# Swaps in a minibinder against a Ski2/MTR4 helicase domain protein

The target is a bacterial ATP-dependent RNA helicase Ski2/MTR4 C-terminal domain-containing protein.

Target sequence: MENRTNVIPRTFDQVSSILEELGYVEGEKLSNKGVSLTRIYAESDLLLTEMIYQDLFAATSPADLVGLLSGLIFEGRGERSKIPRIPKSLENPVKACISAWSKLVYLEENVGLNPQREPNFDLAWSSYRWANGNSLHSILRETEIPVGDFVRNMRQIIDLLGQLISARSELATLAREAIKRIDRGVVAYSAVIA

Starting binder: MSSEEFEEIVKEILEELKEEGVVESEEEKEELFELFRKYFAGVIDPLEILERLKKYAERRKEIRKGVKGFEALLRKFYLFYLARQ

Here is the predicted structure of the unmutated complex.
Amino acid sequence: MENRTNVIPRTFDQVSSILEELGYVEGEKLSNKGVSLTRIYAESDLLLTEMIYQDLFAATSPADLVGLLSGLIFEGRGERSKIPRIPKSLENPVKACISAWSKLVYLEENVGLNPQREPNFDLAWSSYRWANGNSLHSILRETEIPVGDFVRNMRQIIDLLGQLISARSELATLAREAIKRIDRGVVAYSAVIA
Amino acid sequence: MSSEEFEEIVKEILEELKEEGVVESEEEKEELFELFRKYFAGVIDPLEILERLKKYAERRKEIRKGVKGFEALLRKFYLFYLARQ
């Protein structure tokens, strides 16, 4: 007679193994890194927390942060751009993000978990320009996504910035400024209508 | 982390699992949420939570879309469990 509880321990062991491997759990206690992870709700919580603890945000401007976080949120509408338009200031942070993602996927596959979705930076330029005060009209001339999708992505970035403040107080000033820059115009208005 | 913060996280994950078909109905979602609330109140054993989640692990094998949401639920449960030690 097979004990049904053995099925759950396998998946639980896989999850706990990666948390121990990455330093979120030490023995039977949360590390400080683990506490930060508890404050992030998004499915990309592991990748975002890895980015935090690798200091990927340390030298970013508020607009750079918005552009970078768009890669964690945007799922795309079809094929990825072969050469996404990336602000020059984001080239190195984007490379570091992809490196962190690749290391995470390697660990996930080794323990038998499903791989984290690859960051998609096709919206990075548009998000960066929005954070710099550009008009929605000028941004939408350059992008092929509907206005509703763009607004939804900006609101998701705002939510993620709030989680970043909770997860790592050292980033709070940067994240609050980023929120202020994008929570405007149609993005702020659509929260009321939606 | 407060129990209120954890409850919001669990609610969000359960909604995602319902949208992905791992949790089949609003009623089942609410029953699972109430189970976590009872755990926060100290009235049930953490092992009982794991028993109830095994049914969804079985569905996970059959429903590819729910896999990441289920992993996230287990991750958040484990982190919260450790935070209370």
């Amino acid at each position: 007679m097979e004990n049904r509880t053995n099925v759950i321990p396998r998946t639980f062991d896989q999850v706990s193994s990666i948390l121990e491997e990455l330093g979120y759990v030490e023995g039977e206690k949360l590390s400080n890194k683990g506490v930060s992870l508890t404050r992030i709700y998004a499915e990309s919580d592991l990748l975002l927390t890895e980015m935090i603890y690798q200091d990927l945000f340390a030298a970013t401007s508020p607009a750079d942060l918005v552009g970078l976080l768009s890669g964690l949120i945007f799922e795309g509408r079809g094929e990825r751009s072969k050469i996404p338009r990336i602000p020059k200031s984001l080239e190195n942070p984007v490379k570091a993000c992809i490196s962190a993602w690749s290391k995470l996927v390697y660990l996930e596959e080794n323990v038998g978990l499903n791989p984290q979705r690859e960051p998609n930076f096709d919206l990075a330029w548009s998000s960066y320009r929005w954070a710099n005060g550009n008009s929605l009209h000028s941004i939408l001339r350059e992008t092929e996504i509907p206005v509703g999708d763009f607004v939804r992505n900006m609101r998701q970035i705002i939510d993620l910035l709030g989680q970043l403040i909770s997860a790592r107080s050292e980033l709070a000033t940067l994240a609050r400024e980023a929120i202020k820059r994008i929570d405007r115009g149609v993005v702020a208005y659509s929260a009321v209508i939606a | 982390m407060s129990s209120e913060e954890f409850e919001e996280i669990v609610k969000e994950i359960l909604e995602e699992l319902k949208e992905e078909g791992v949790v089949e109905s609003e009623e089942e979602k609410e029953e699972l949420f109430e189970l976590f609330r009872k755990y926060f109140a100290g009235v049930i054993d953490p092992l009982e939570i794991l028993e109830r989640l095994k049914k969804y692990a079985e569905r996970r094998k059959e429903i590819r879309k729910g896999v990441k949401g289920f992993e996230a639920l287990l991750r958040k449960f484990y982190l919260f469990y450790l935070a209370r030690q």

Nothing here is tested at the bench: all structures and effects on binding are computed.

## Helix 4 and its surroundings

Design 1 swaps the binder's Glu58 to Trp and Arg75 to Ser, and ranks lower than the start. Glu58, in helix 3, has no steady target contact. Arg75, in helix 4, lies against the target's Leu19, Leu37 and Leu46 and forms a salt bridge with Asp45. Serine is too short and uncharged to do either job, a plausible reason why the variant cannot be placed confidently.

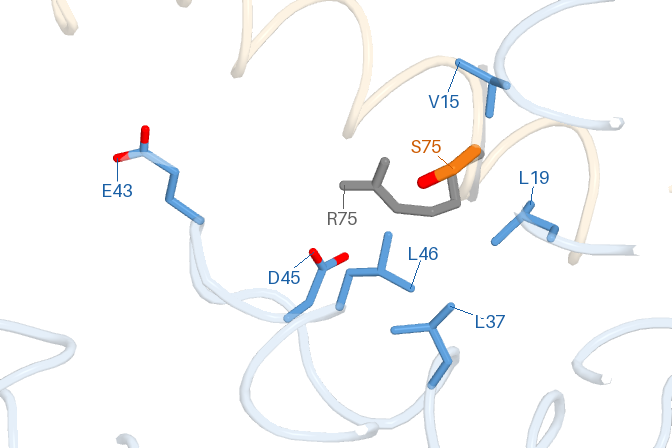
Arg75 to Ser near the target's Leu19, Leu37, Asp45 and Leu46, with the old side chain gray, the new one orange and target residues blue. The close-ups each come from a single predicted structure, whose polar contacts are dashed; the discussion ignores those that don't recur across predictions.

Design 2, with Glu7 to Lys in helix 1 and Arg84 to Asn in helix 4, is a poorer predicted binder. Neither original residue touches the target consistently, so contacts do not explain the result or the uncertain pose.

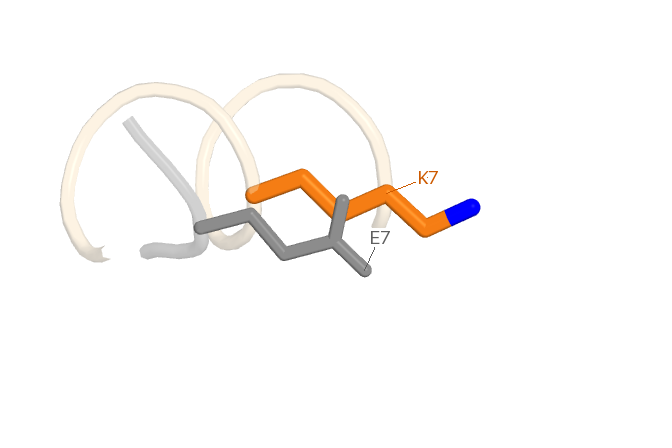
Glu7 to Lys, with no target residue near enough to draw.

Design 3 combines Glu16 to Lys with Leu74 to Arg, and the calculation disfavors it. Glu16 in helix 1 has no lasting contact, while Leu74 rests on the target's Thr11 and Phe12. A charge may fit badly in this largely nonpolar spot, though no reliable pose emerges to confirm it.

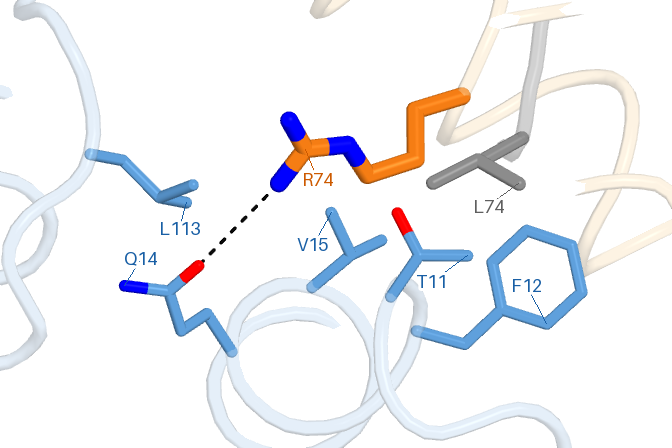
Leu74 to Arg beside the target's Thr11, Phe12 and Val15.

Design 4 swaps Lys61 to Leu and Lys76 to Met. Predicted affinity is higher, and it becomes the running best. In helix 3, Lys61 only grazes the target's Val7, whereas leucine packs against it. Met76 gives up lysine's salt bridge to the target's Asp45 and its hydrogen bonds to the backbone of Leu37 and Ile40, with no steady contact in return. The new nonpolar packing may help, or burying the lysine may have cost more than its bonds repaid.

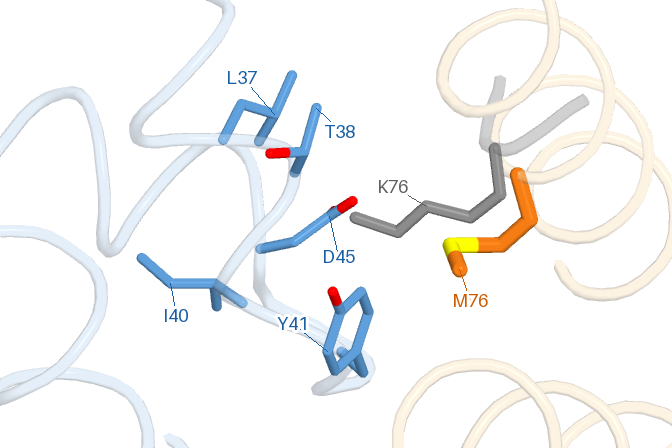
Lys76 to Met near the target's Leu37, Thr38, Ile40 and Asp45.

Design 5 adds Ile63 to Lys and Phe70 to Arg, and ranks far below the running best. Ile63 is a loop residue without steady contacts, and Phe70 in helix 4 covers the target's Ile8 and Thr11. Losing the ring could matter in this setting, but the variant's placement is too uncertain to tell.

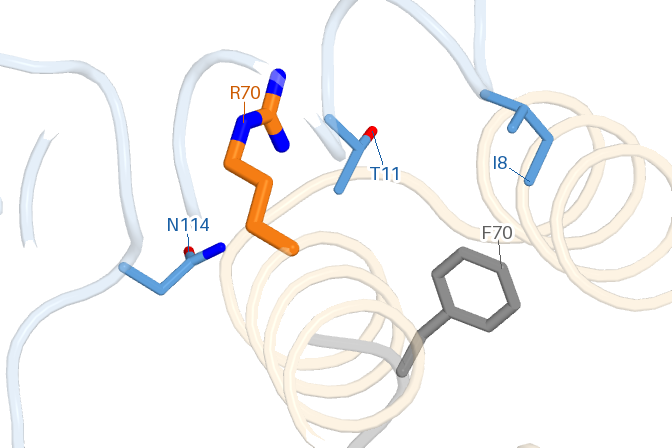
Phe70 to Arg, laid onto the earlier design's pose, near the target's Ile8, Thr11 and Asn114.

With Tyr78 to Phe and Gln85 to Ser, design 6 is a much poorer predicted binder. Tyr78 sits against the target's Phe12, Ser16 and Leu19, while the terminal Gln85 just brushes the target's Glu28. Phenylalanine keeps the ring but lacks the hydroxyl, which may suit the polar edge of this patch. No trustworthy pose is available to check that.

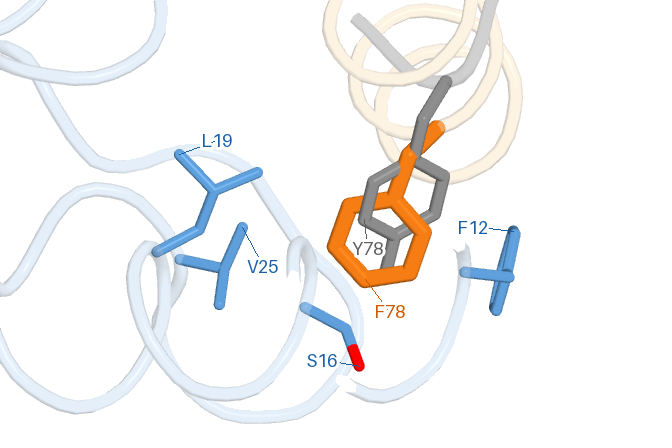
Tyr78 to Phe among the target's Phe12, Ser16, Leu19 and Val25.

Design 7 swaps Leu74 to Met and Leu79 to Trp, and is strongly disfavored by the calculation. Here Leu74 touches the target's Thr11, and Leu79 its Leu37 and Thr38. Both replacements are hydrophobic, yet the model cannot settle on a pose, which suggests that shape matters as well.

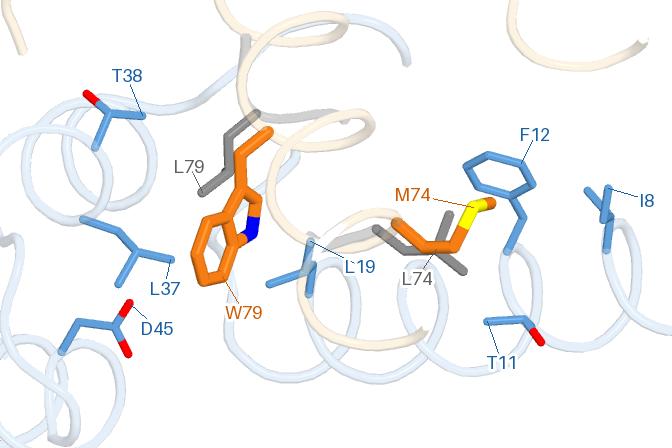
Leu79 to Trp and Leu74 to Met, with the target's Thr11, Phe12, Leu37 and Thr38.

## Loops and the neighboring helices

Design 8 makes the swaps Ile13 to Leu, Ala41 to Gly, Ile63 to Lys and Phe70 to Arg. It ranks higher and is the new running best. Binder positions 13 (helix 1), 41 and 63 (loops) have no steady contact before or after. Arg70 keeps phenylalanine's contact with the target's Ile8 but not with Thr11.

The pose shifts, bringing in helix 2: the binder's Glu28 packs against the target's Val7 and Ile8, and its Glu31 hydrogen-bonds to the backbone of the target's Asn6. The binder's Ile9 leaves the target's Tyr41, its Leu50 leaves Ile8, and its Glu16 is no longer near the like-charged target Glu43. Design 5 has the same swaps at 63 and 70, so Leu13, Gly41 or both make the difference, perhaps by changing how the binder's helices sit together.

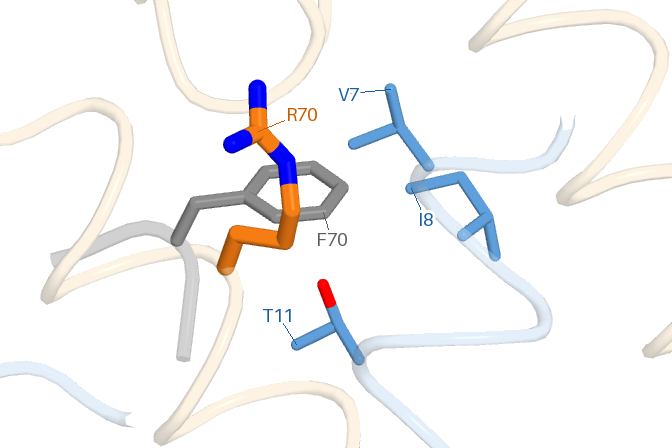
Phe70 to Arg beside the target's Val7, Ile8 and Thr11.

Design 9, with Lys29 to Leu in the binder's helix 2 and Ile44 to Glu in a loop, is a better predicted binder and takes over as the running best. Neither position holds a target contact in either form. Elsewhere, the binder's Arg60 loses a hydrogen bond to the backbone of the target's Ala42, and its Arg75 loses packing with Val15 and Leu37. Contacts do not account for the gain, which may arise within the binder's own fold.

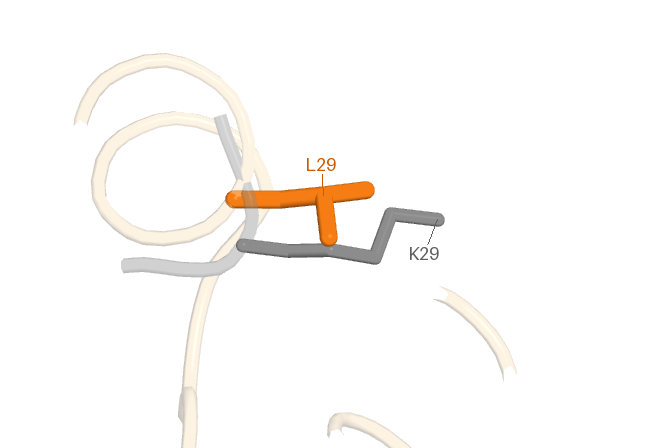
The binder's Lys29 to Leu, with no target residue within drawing range.

Design 10 swaps Tyr56 to Phe and Arg60 to Met, both in helix 3, and predicted affinity is lower. Phe56 still packs against the target's Tyr41. Met60, however, loses arginine's salt bridge to the target's Asp45 and hydrogen bond to the Glu43 backbone. The binder's Lys68 gains bonds to the target's Glu108 and Asn114, apparently too little to compensate. This acidic patch seems to prefer a positive partner at position 60.

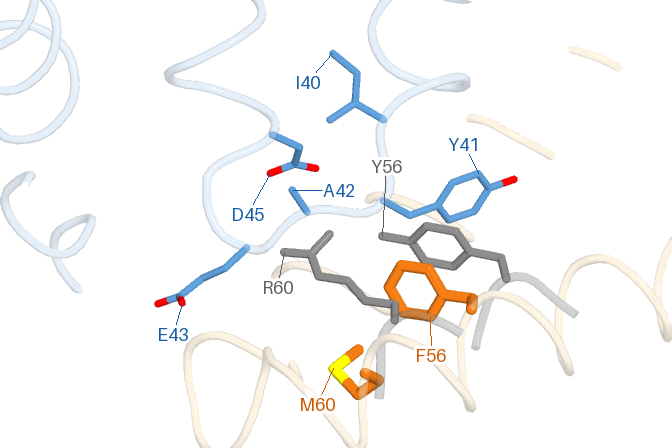
Arg60 to Met and Tyr56 to Phe near the target's Tyr41, Glu43 and Asp45.

## Along the face of helix 4

Design 11 swaps Phe77 to Arg and Phe80 to Glu, and ranks far lower. The rings lie against the target's Phe12 and Thr38, respectively. Charged groups probably make poor replacements for this nonpolar packing, and the variant has no dependable pose.

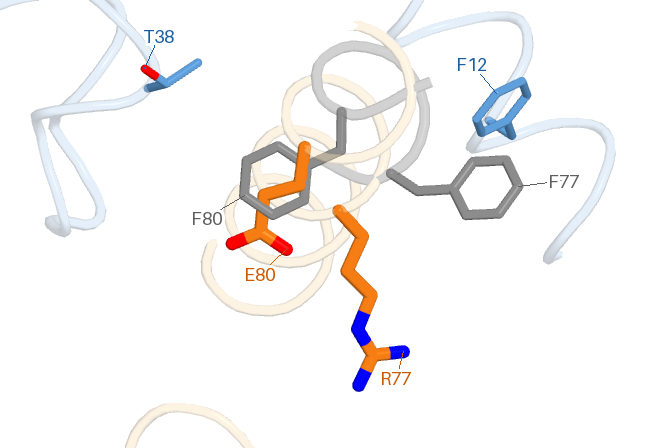
Phe77 to Arg and Phe80 to Glu, with the target's Phe12 and Thr38.

Design 12 carries Glu27 to Arg, Arg59 to Ile, Arg70 to Gln and Glu71 to Ile. Its predicted affinity is much lower. In the running best, Glu27 touches the target's Thr5, Arg59 meets Tyr41 and pairs with Asp159, and Arg70 lies on Ile8 and Thr11. Glu71 packs against the target's Leu113 and Asn114, hydrogen-bonding to the latter's side chain and backbone. Isoleucine side chains can form neither the salt bridge nor those hydrogen bonds, but with the pose unresolved no single swap can be blamed.

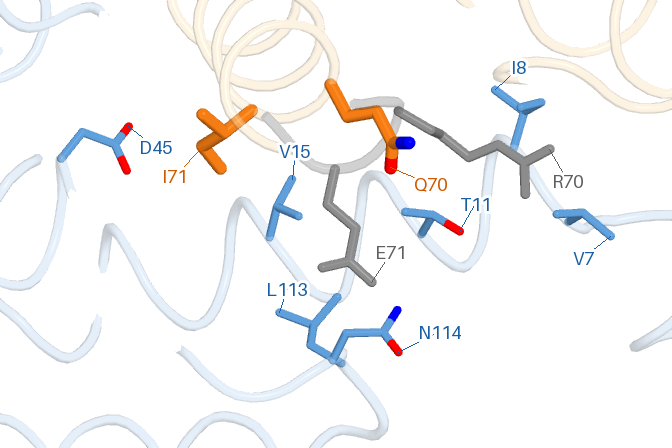
Glu71 to Ile and Arg70 to Gln, laid onto the earlier design's pose, near the target's Ile8, Thr11, Leu113 and Asn114.

The calculation strongly disfavors design 13, which swaps Arg60 to Trp and Leu79 to Val. Trp60 leans on the target's Ala42 and Glu43 but lacks arginine's salt bridge and hydrogen bond. Val79 keeps contact with the target's Leu30 and Thr38 but no longer reaches Leu19 or Leu37, so it seems to underfill the pocket. The binder's Arg52 also comes near the target's Arg39, a likely repulsion.

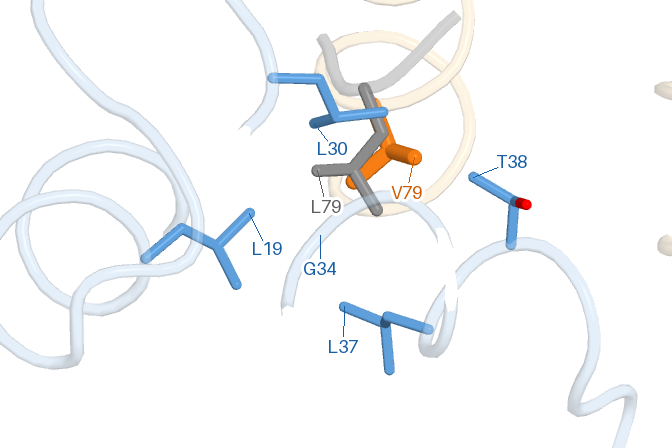
Leu79 to Val among the target's Leu19, Leu30, Leu37 and Thr38.

Design 14 pairs Glu71 to Leu with Leu79 to Glu and is a far poorer predicted binder. Leucine cannot supply Glu71's hydrogen bonds to the target's Asn114, and glutamate would bring a charge among the target's Leu19, Leu30 and Leu37. Either mismatch could explain why no convincing pose is found.

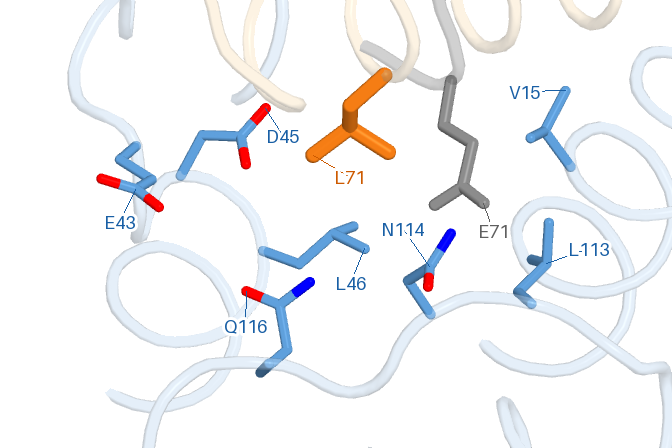
Glu71 to Leu, laid onto the earlier design's pose, near the target's Val15, Leu113 and Asn114.

Design 15 swaps the binder's Glu28 to Asp, Glu71 to Ala, Leu79 to Asn and Leu82 to Phe, and ranks much lower. Before the swaps, Glu28 touches the target's Val7, and Leu82 nestles against the target's Val25, Glu28, Lys29 and Leu30. The variant cannot be positioned reliably. Removing the hydrogen-bonding group at 71 and making 79 polar are the likeliest causes.

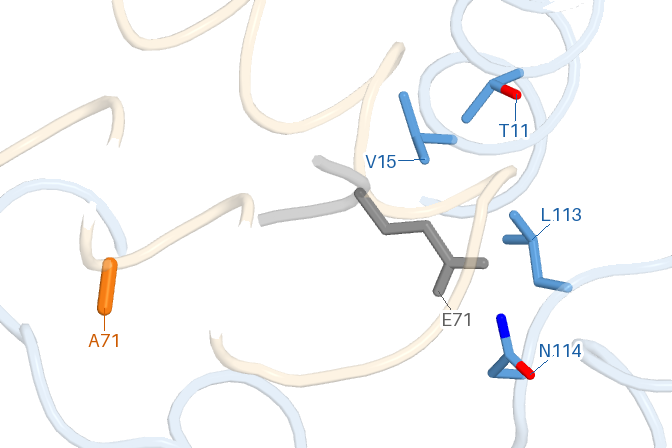
Glu71 to Ala, laid onto the earlier design's pose, near the target's Thr11, Val15, Leu113 and Asn114.

## Helix 2 and the tip of helix 4

Design 16 combines Glu31 to Asn, Leu74 to Lys, Leu79 to Ile and Leu82 to Phe. Predicted affinity is far lower. Glu31 hydrogen-bonds to the backbone of the target's Asn6, Val7 and Ile8, which the shorter, neutral asparagine may not manage. Lys74 would put a charge against the target's Ile8, Thr11 and Phe12, and isoleucine branches differently from Leu79. The pose is uncertain and these effects cannot be separated.

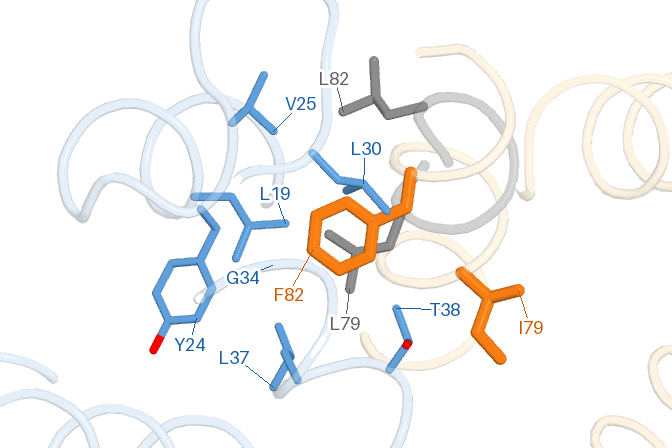
Leu82 to Phe and Leu79 to Ile near the target's Leu19, Val25, Leu30 and Leu37.

Design 17, with Glu27 to Lys and Glu31 to Tyr, is heavily disfavored by the calculation. Lys27 loses glutamate's contact with the target's Thr5 and only skims Asn6. Tyr31 keeps packing against the target's Pro9 but makes none of the backbone hydrogen bonds. Backbone NH groups at the start of a helix are good partners for a carboxylate, which probably explains glutamate's fit. Farther off, the binder's Tyr78 loses a hydrogen bond to the target's Glu20.

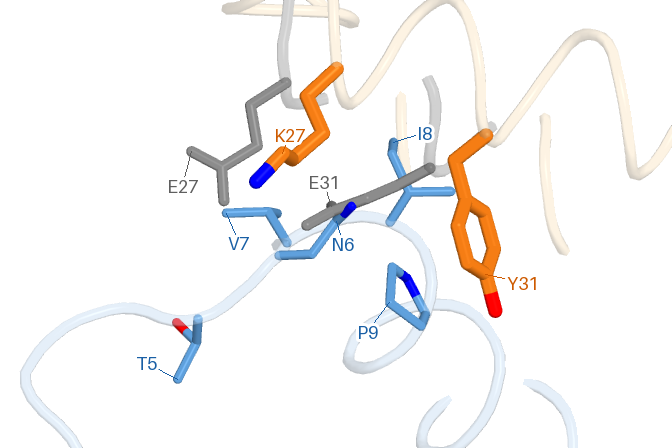
Glu31 to Tyr and Glu27 to Lys along the target's Thr5 to Pro9.

Design 18 swaps Glu31 to Phe and Leu82 to Phe, and ranks far below the running best. Phe82 touches the same target residues as leucine. Phe31 packs against the target's Ile8, Pro9 and Phe12 but forfeits the backbone hydrogen bonds, which points to position 31 as the likelier cause. Contacts also shift elsewhere, with the binder's Arg52 again near the target's Arg39.

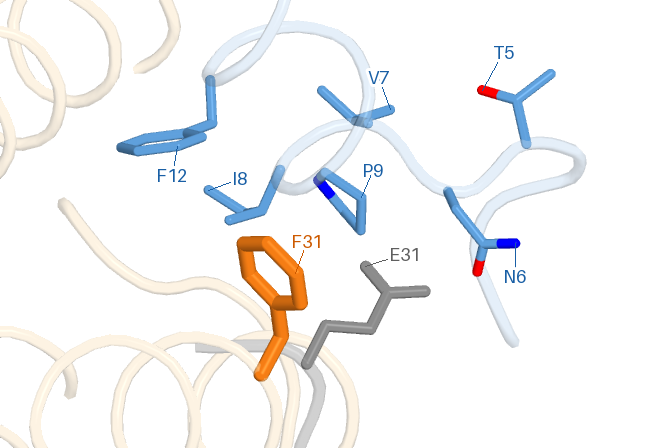
Glu31 to Phe beside the target's Asn6, Val7, Ile8, Pro9 and Phe12.

## What the predictions favor

Design 9 is the overall best, ranking far above the start with a confidently predicted interface. It carries Leu13, Leu29, Gly41, Glu44, Leu61, Lys63, Arg70 and Met76.

Final binder: MSSEEFEEIVKELLEELKEEGVVESEEELEELFELFRKYFGGVEDPLEILERLKKYAERRLEKRKGVKGREALLRMFYLFYLARQ

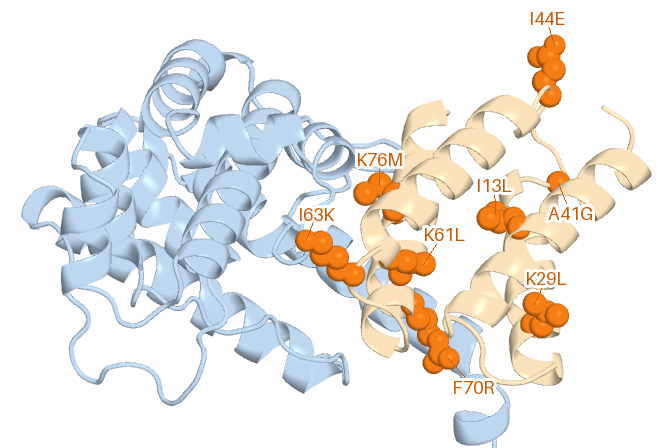
The final complex, with the target pale blue, the binder pale orange and side chains that differ from the start as orange spheres.

Because swaps always come in groups, preferences at single positions are inferences. The predictions favor a largely nonpolar face on the binder's helix 4. Leu74, Phe77 and Tyr78 gather around the target's Phe12, joined by Leu35 and Tyr39 from helix 2. Leu79 fits among the target's Leu19, Leu30, Leu37 and Thr38, flanked by the binder's Met76, Phe80 and Leu82.

Around that face, the calculation favors specific polar partners: binder Glu31 for the target's Asn6 to Ile8 backbone, Glu71 for Asn114, and the Tyr78 hydroxyl for Glu20. Binder arginines meet the target's acidic residues, with Arg60 and Arg75 at Asp45, Arg59 at Asp159, and Arg64 at Glu43 and Glu75.

The predictions argue against charges at binder positions 74, 77, 79 and 80, against even hydrophobic substitutes for Leu79, and against trading the polar groups at 31, 60 or 71 for nonpolar bulk. They leave room for change at position 76 and at sites off the interface, where a swap can alter both the pose and how other swaps fare.